RecX is a bacterial regulatory protein that restrains the recombinase RecA. The site considered here is a mostly helical surface with a neighbouring loop, and the binder is a 114-residue nanobody.

Target sequence: MTTPNHQIRCYSAALKMLMRREHSKLELFNKLQLKGYDDEIIDSAITQLVEQNYQSDERFAEAFILMRFNQGKGPVRIASELKLRGISSFNLSDFDWFKSAKEIRKKKFGDIVSLDFKEQAKQKRFLQSRGFNLDQINQSF

Starting nanobody: QVQLVESGGGLVQAEGSLRLSCLVSGDISGYIFVGWYRQAPGKQREFVARITVAGVTIYADSVRGRFTISKDNSKKTLYLQMGSLQPEDTAVYYCRLYGDGTYWGQGTQVTVSS

On RecX, hydrophobic L26 and F29 lie among K25, polar N30 and Q33, and acidic D39 and D43, with K83 to S89 forming another part of the site. Numbering is sequential along each chain and follows no antibody scheme. All structures and binding outcomes are predictions, with no affinity measurements behind them. Each mutant is compared with its parent, the best design so far.

## Mutant 1

I32->T + Y98->H alters two nanobody contacts: I32 in CDR1 rests against RecX K25 and L26, and Y98 in CDR3 against F29. The pair is predicted to be strongly deleterious. No reliable binding pose emerges, perhaps because both replacements are smaller and more polar, though their effects cannot be separated.

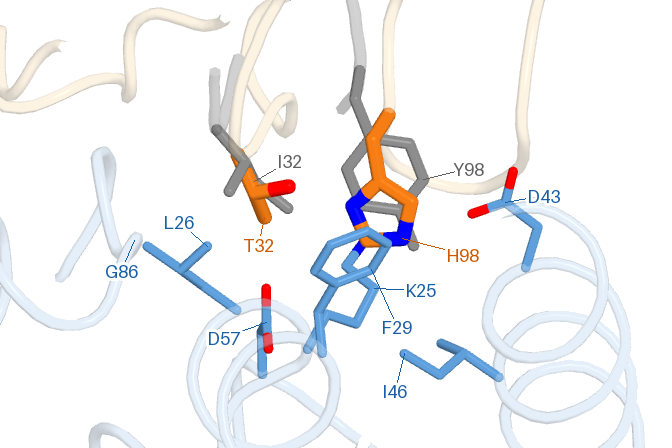
I32->T + Y98->H, with old side chains gray, new ones orange, and RecX residues, including K25, L26 and F29, blue. Only one of the repeated predictions is pictured each time, with dashes for its possible hydrogen bonds; a bond that most other predictions lack is treated as absent in the text.

## Mutant 2

In G30->D + F33->M, the glycine grazes RecX S88 and the phenylalanine lies against F29. The mutant ranks far worse and cannot be placed confidently. Losing an aromatic pairing may be responsible, as may restricting a flexible glycine position.

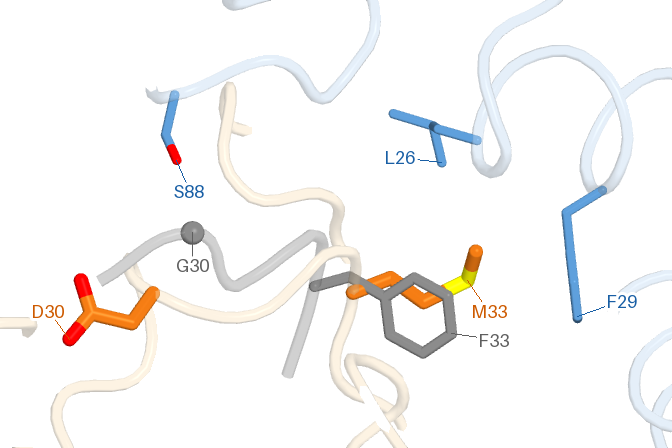
G30->D + F33->M with RecX L26, F29 and S88.

## Mutant 3

I28->T + Y31->L changes the fringe of CDR1, where I28 has no lasting target contact and Y31 only brushes RecX S88. The pair is predicted to be beneficial and becomes the parent. T28 and L31 remain just as peripheral, so the contacts do not explain the gain.

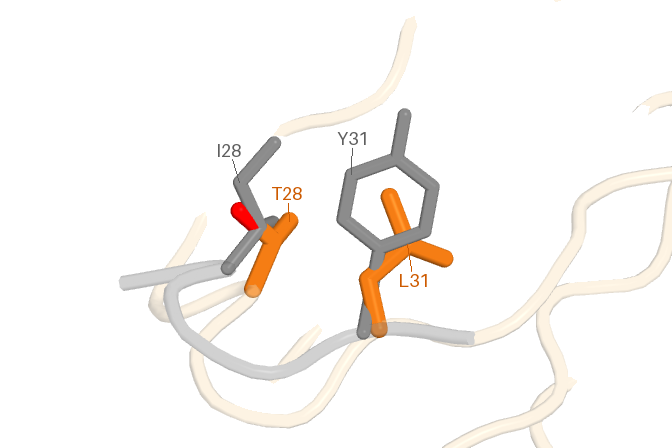
I28->T + Y31->L, with no RecX residue near enough to draw.

## Mutant 4

Y98->L replaces the ring that meets RecX F29 with a branched aliphatic group. This alone is expected to reduce affinity sharply, and the pose becomes uncertain. Hydrophobicity is apparently insufficient here; leucine probably lacks the reach and flat face of the ring.

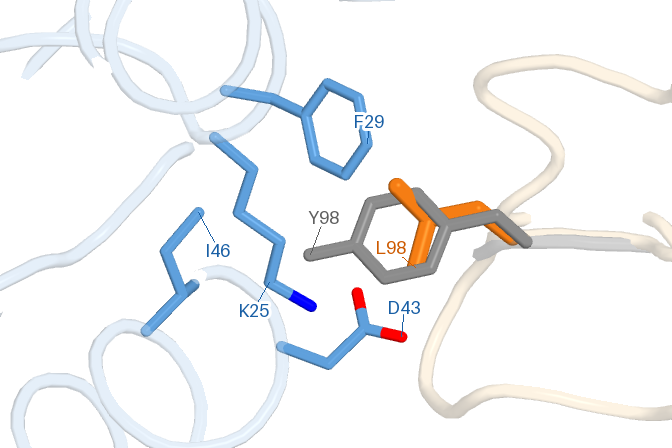
Y98->L with RecX K25, F29, D43 and I46.

## Mutant 5

I32->L + F33->V + I58->R + G99->A spans all three CDRs. I32 contacts RecX K25 and L26, F33 meets F29, I58 skims N30 and Q33, and the G99 backbone hydrogen-bonds to K25. The combination ranks far worse, with no dependable complex. Reshaping two adjacent hydrophobic contacts is a plausible cause, but no substitution is isolated.

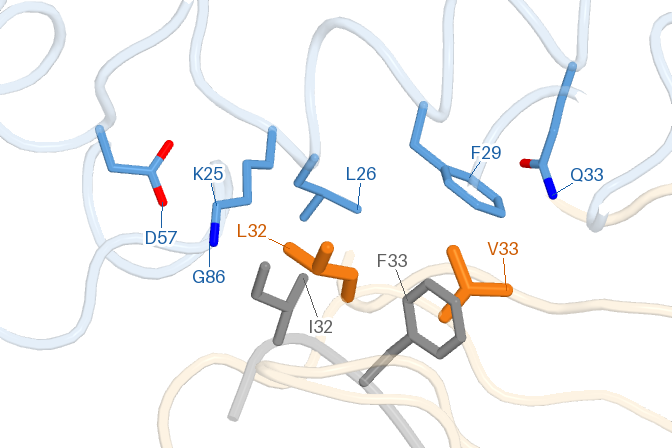
I32->L + F33->V with RecX residues including K25, L26 and F29.

## Mutant 6

Y98->W enlarges the ring lying against RecX F29. It is predicted to strengthen binding and is carried forward. The indole keeps that contact, extends to RecX K25 and I46, and hydrogen-bonds to D43. A broad ring bearing an NH donor seems well suited to a hydrophobic patch bordered by a carboxylate.

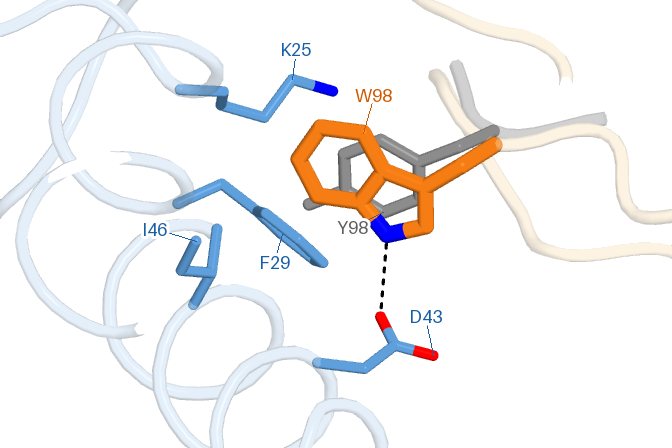
Y98->W with RecX K25, F29, D43 and I46.

## Mutant 7

V53->I lengthens a CDR2 residue that has no persistent target contact. The change is predicted to be neutral, and the parent stays. I53 now reaches RecX K83, G86 and S88, and nanobody A54 gains contact with K83. Added contact evidently need not improve the ranking.

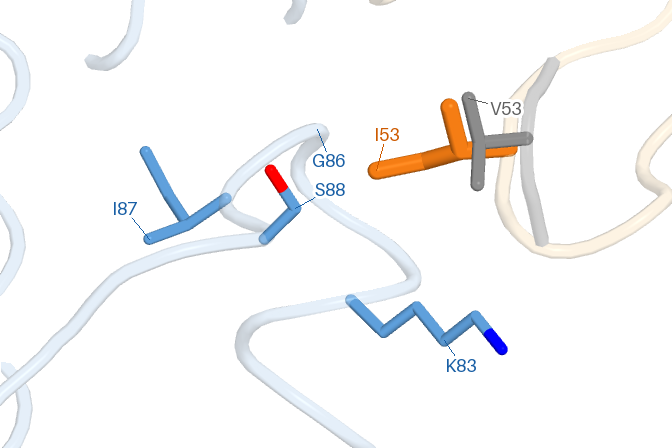
V53->I with RecX K83, G86, I87 and S88.

## Mutant 8

V56->T swaps a methyl for a hydroxyl on a CDR2 residue that grazes RecX L84. The mutant ranks about level and is not kept. Threonine makes the same glancing contact, probably too slight for polarity to matter.

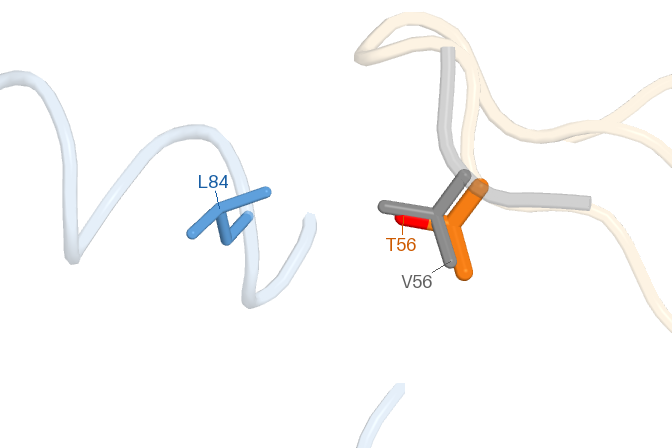
V56->T beside RecX L84.

## Mutant 9

I32->M + F33->W + R50->I + T52->W rebuilds the surface covering RecX K25, L26 and F29, including the arginine that hydrogen-bonds to N30 and Q33. Binding is predicted to weaken greatly, and no convincing pose remains. The tryptophans may crowd the helix, while isoleucine cannot supply the arginine's hydrogen bonds.

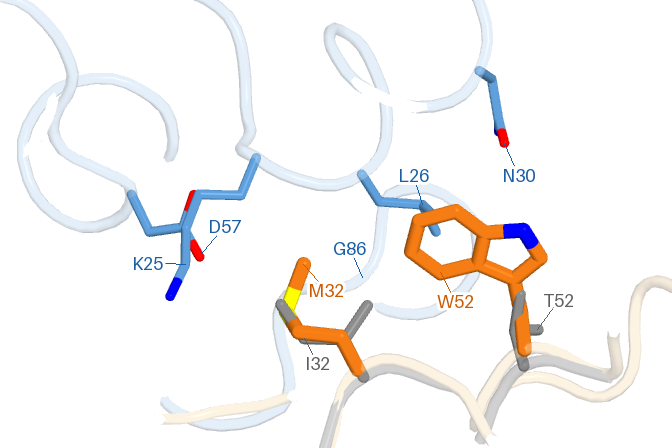
I32->M + T52->W overlaid on the parent's pose, near RecX K25, L26 and N30.

## Mutant 10

In T52->N + R96->K, the threonine sits against RecX L26 and the arginine forms salt bridges with D39 and D43. The pair ranks far worse, leaving the orientation unresolved. Lysine keeps the charge but lacks arginine's forked hydrogen-bonding group, and asparagine offers a leucine less nonpolar surface; either could matter.

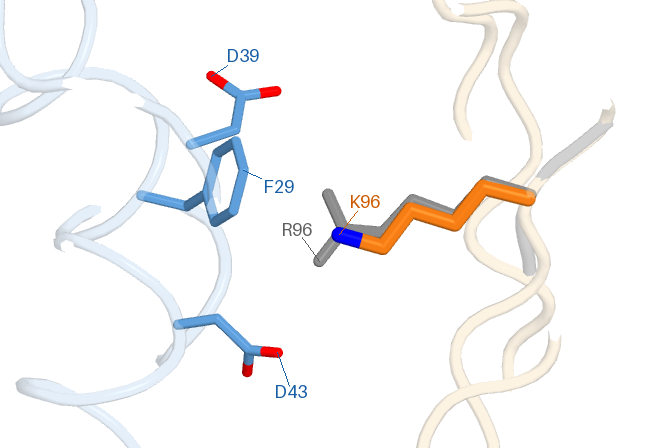
R96->K overlaid on the parent's pose, with RecX F29, D39 and D43.

## Mutant 11

R50->Q shortens the CDR2 residue that lies along RecX F29 and hydrogen-bonds to N30 and Q33. It is predicted to be strongly deleterious, with no trustworthy pose. Glutamine can also donate hydrogen bonds, so arginine's length, charge or flat guanidinium group probably matters.

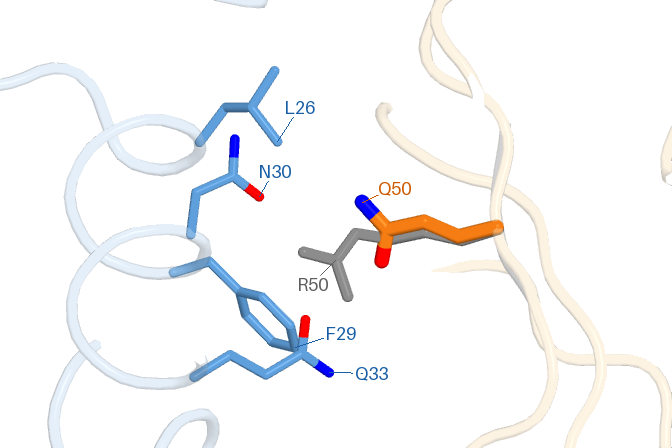
R50->Q overlaid on the parent's pose, with RecX L26, F29, N30 and Q33.

## Mutant 12

L31->Y + G55->D + T57->I + W98->Y changes three residues without stable contacts, plus the tryptophan touching RecX K25, F29, I46 and D43. The set is predicted to be neutral and is not adopted. Y98 retains only F29, while Y31 brushes RecX S88, V53 gains K83 and G86, and A54 gains K83. These additions may offset the smaller ring.

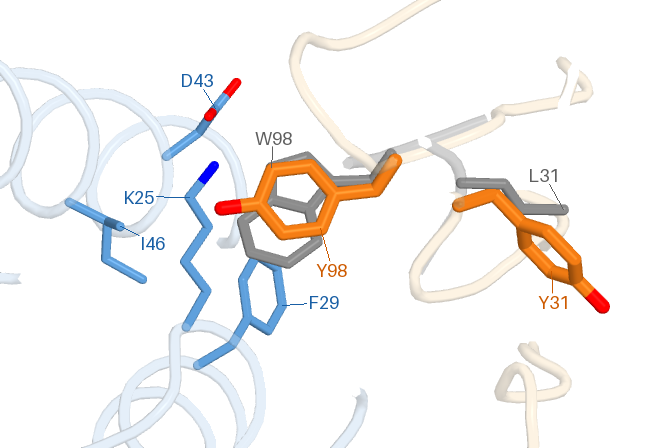
L31->Y + W98->Y with RecX K25, F29, D43 and I46.

## Mutant 13

I58->T + W98->Y removes the same tryptophan along with an isoleucine that skims RecX N30 and Q33. The mutant ranks worse. T58 grazes only Q33, and Y98 again keeps only F29. Losing the indole's wider contacts is the likely cost, consistent with mutant 6, although T58 may contribute.

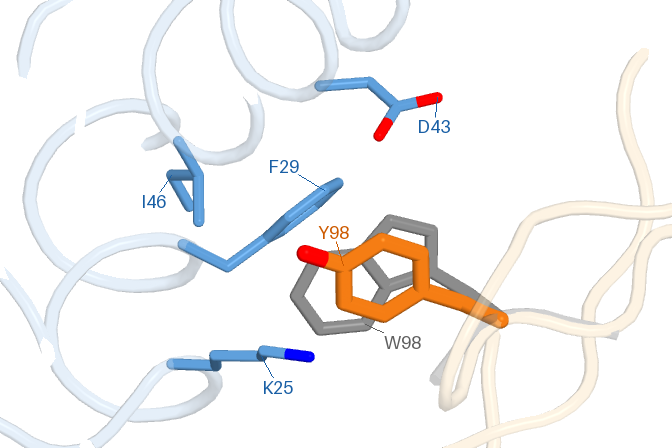
W98->Y with RecX K25, F29, D43 and I46.

## Mutant 14

R96->I + T102->P replaces the arginine bridging RecX D39 and D43 and a threonine in marginal contact with D43. Affinity is expected to fall steeply, and the complex is poorly defined. Isoleucine cannot pair with the carboxylates, and proline may also distort CDR3.

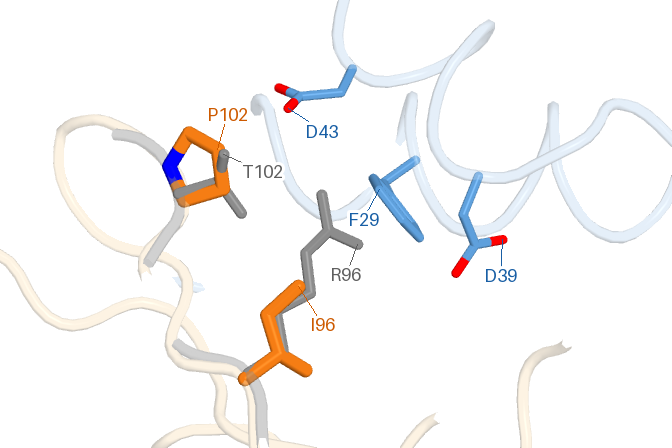
R96->I + T102->P overlaid on the parent's pose, with RecX F29, D39 and D43.

## Mutant 15

W98->L + D100->L exchanges the indole spanning RecX K25, F29, I46 and D43, and an aspartate salt-bridged to K25. The mutant ranks far worse and has no reliable placement. Leucine at 98 already fares poorly alone, so the cost of removing the charge is unclear.

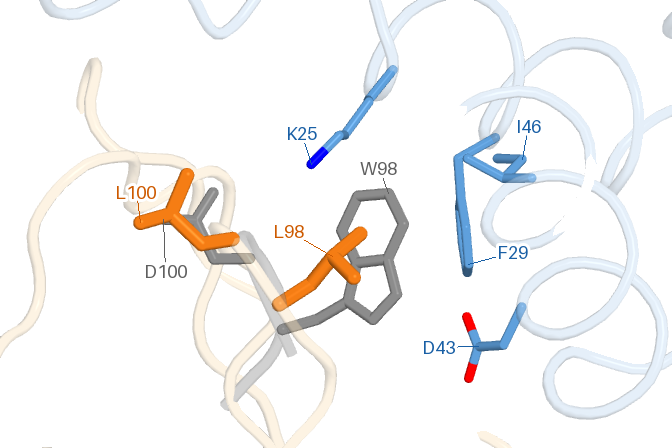
W98->L + D100->L with RecX K25, F29, D43 and I46.

## Mutant 16

In R50->N + A54->F, the arginine engages RecX F29, N30 and Q33, and the alanine abuts L84. The pair is predicted to weaken binding severely, without a settled pose. Asparagine probably shares glutamine's shortcomings at 50, and phenylalanine may be too bulky at 54.

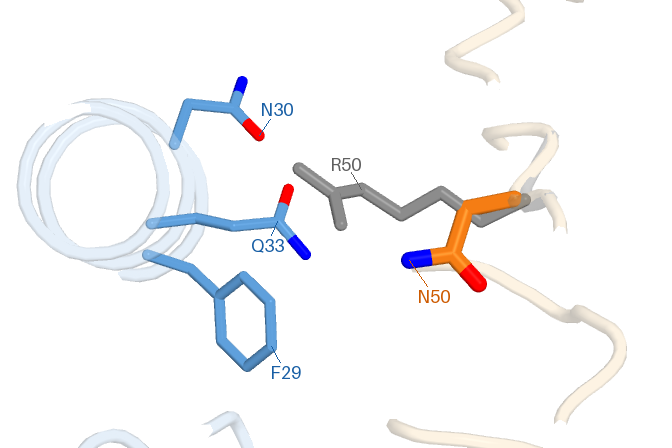
R50->N overlaid on the parent's pose, with RecX F29, N30 and Q33.

## Mutant 17

F33->W + A54->L enlarges the residues touching RecX F29 and L84, respectively. It is predicted to be highly deleterious, and no new contacts can be assigned with confidence. Both positions stay hydrophobic, suggesting that at least one has little spare room.

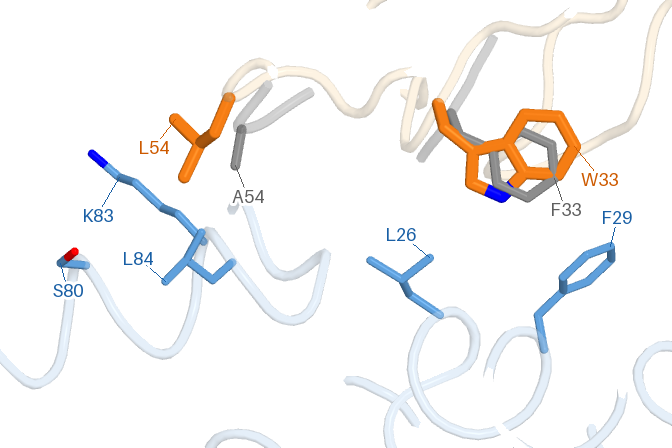
F33->W + A54->L with RecX residues including L26, F29, K83 and L84.

## Mutant 18

G30->R + V53->I + T57->L + G99->S alters three residues lacking steady contacts and the glycine whose backbone hydrogen-bonds to RecX K25. The set is expected to enhance affinity and becomes the parent.

I53 lies against RecX K83, G86, I87 and S88, R30 brushes S88 and S89, and A54 gains K83. S99 preserves the backbone bond, L57 makes no lasting contact, and W98 loses its hydrogen bond to RecX D43. Fuller coverage of the target loop may help, but V53->I alone is predicted to be neutral, so no single substitution earns the credit.

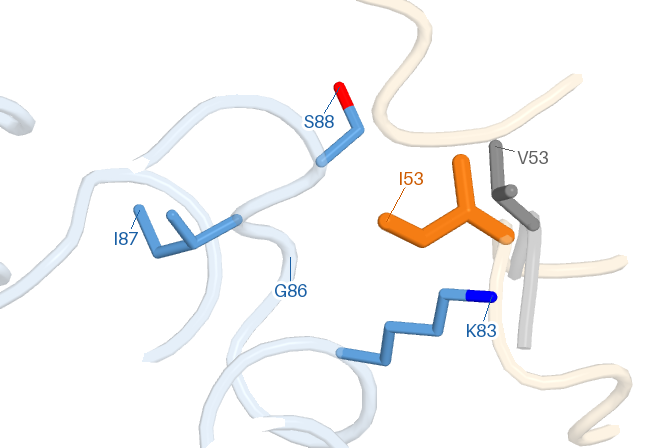
V53->I with RecX K83, G86, I87 and S88.

## What the site favors

Mutant 18 is the best design overall, ranking far better than the start with a confidently predicted interface. It carries I28->T + G30->R + Y31->L + V53->I + T57->L + Y98->W + G99->S.

Final nanobody: QVQLVESGGGLVQAEGSLRLSCLVSGDTSRLIFVGWYRQAPGKQREFVARITIAGVLIYADSVRGRFTISKDNSKKTLYLQMGSLQPEDTAVYYCRLWSDGTYWGQGTQVTVSS

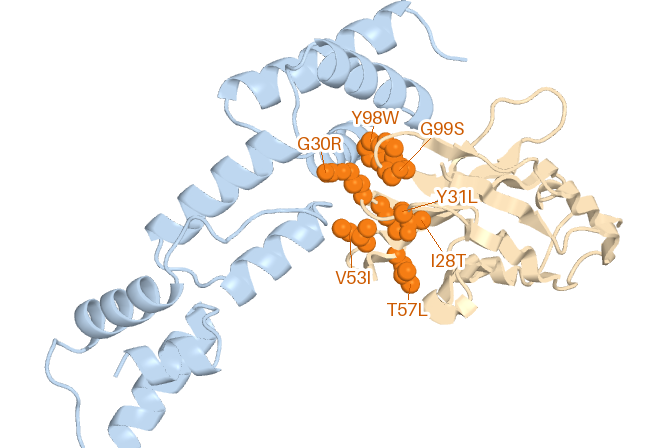
The final complex, with RecX pale blue, the nanobody pale orange, and side chains differing from the start as orange spheres.

The predictions favor a closely fitted hydrophobic cover for RecX L26, F29 and neighbouring K25, supplied by nanobody I32, F33, T52 and a large aromatic residue at 98. There, tryptophan ranks above tyrosine and leucine far below. Its breadth may matter more than its hydrogen bond, which the final model lacks.

Around this core, they favor polar partners: nanobody R50 against RecX F29 and Q33, and R96 paired with D43. Framework Y37, never varied, hydrogen-bonds to RecX D39, while the backbones of nanobody S99 and S29 bond to K25 and S88. Nanobody I53 and a small A54 cover the stretch from RecX K83 to S88.

The clearest changes to avoid, on these predictions, are shortening R50 and putting leucine at 98. Replacing I32, F33, T52 or R96, or enlarging A54, also looks unfavorable, although that evidence comes only from combined substitutions. Peripheral positions such as 28, 31, 56 and 57 appear to leave more freedom.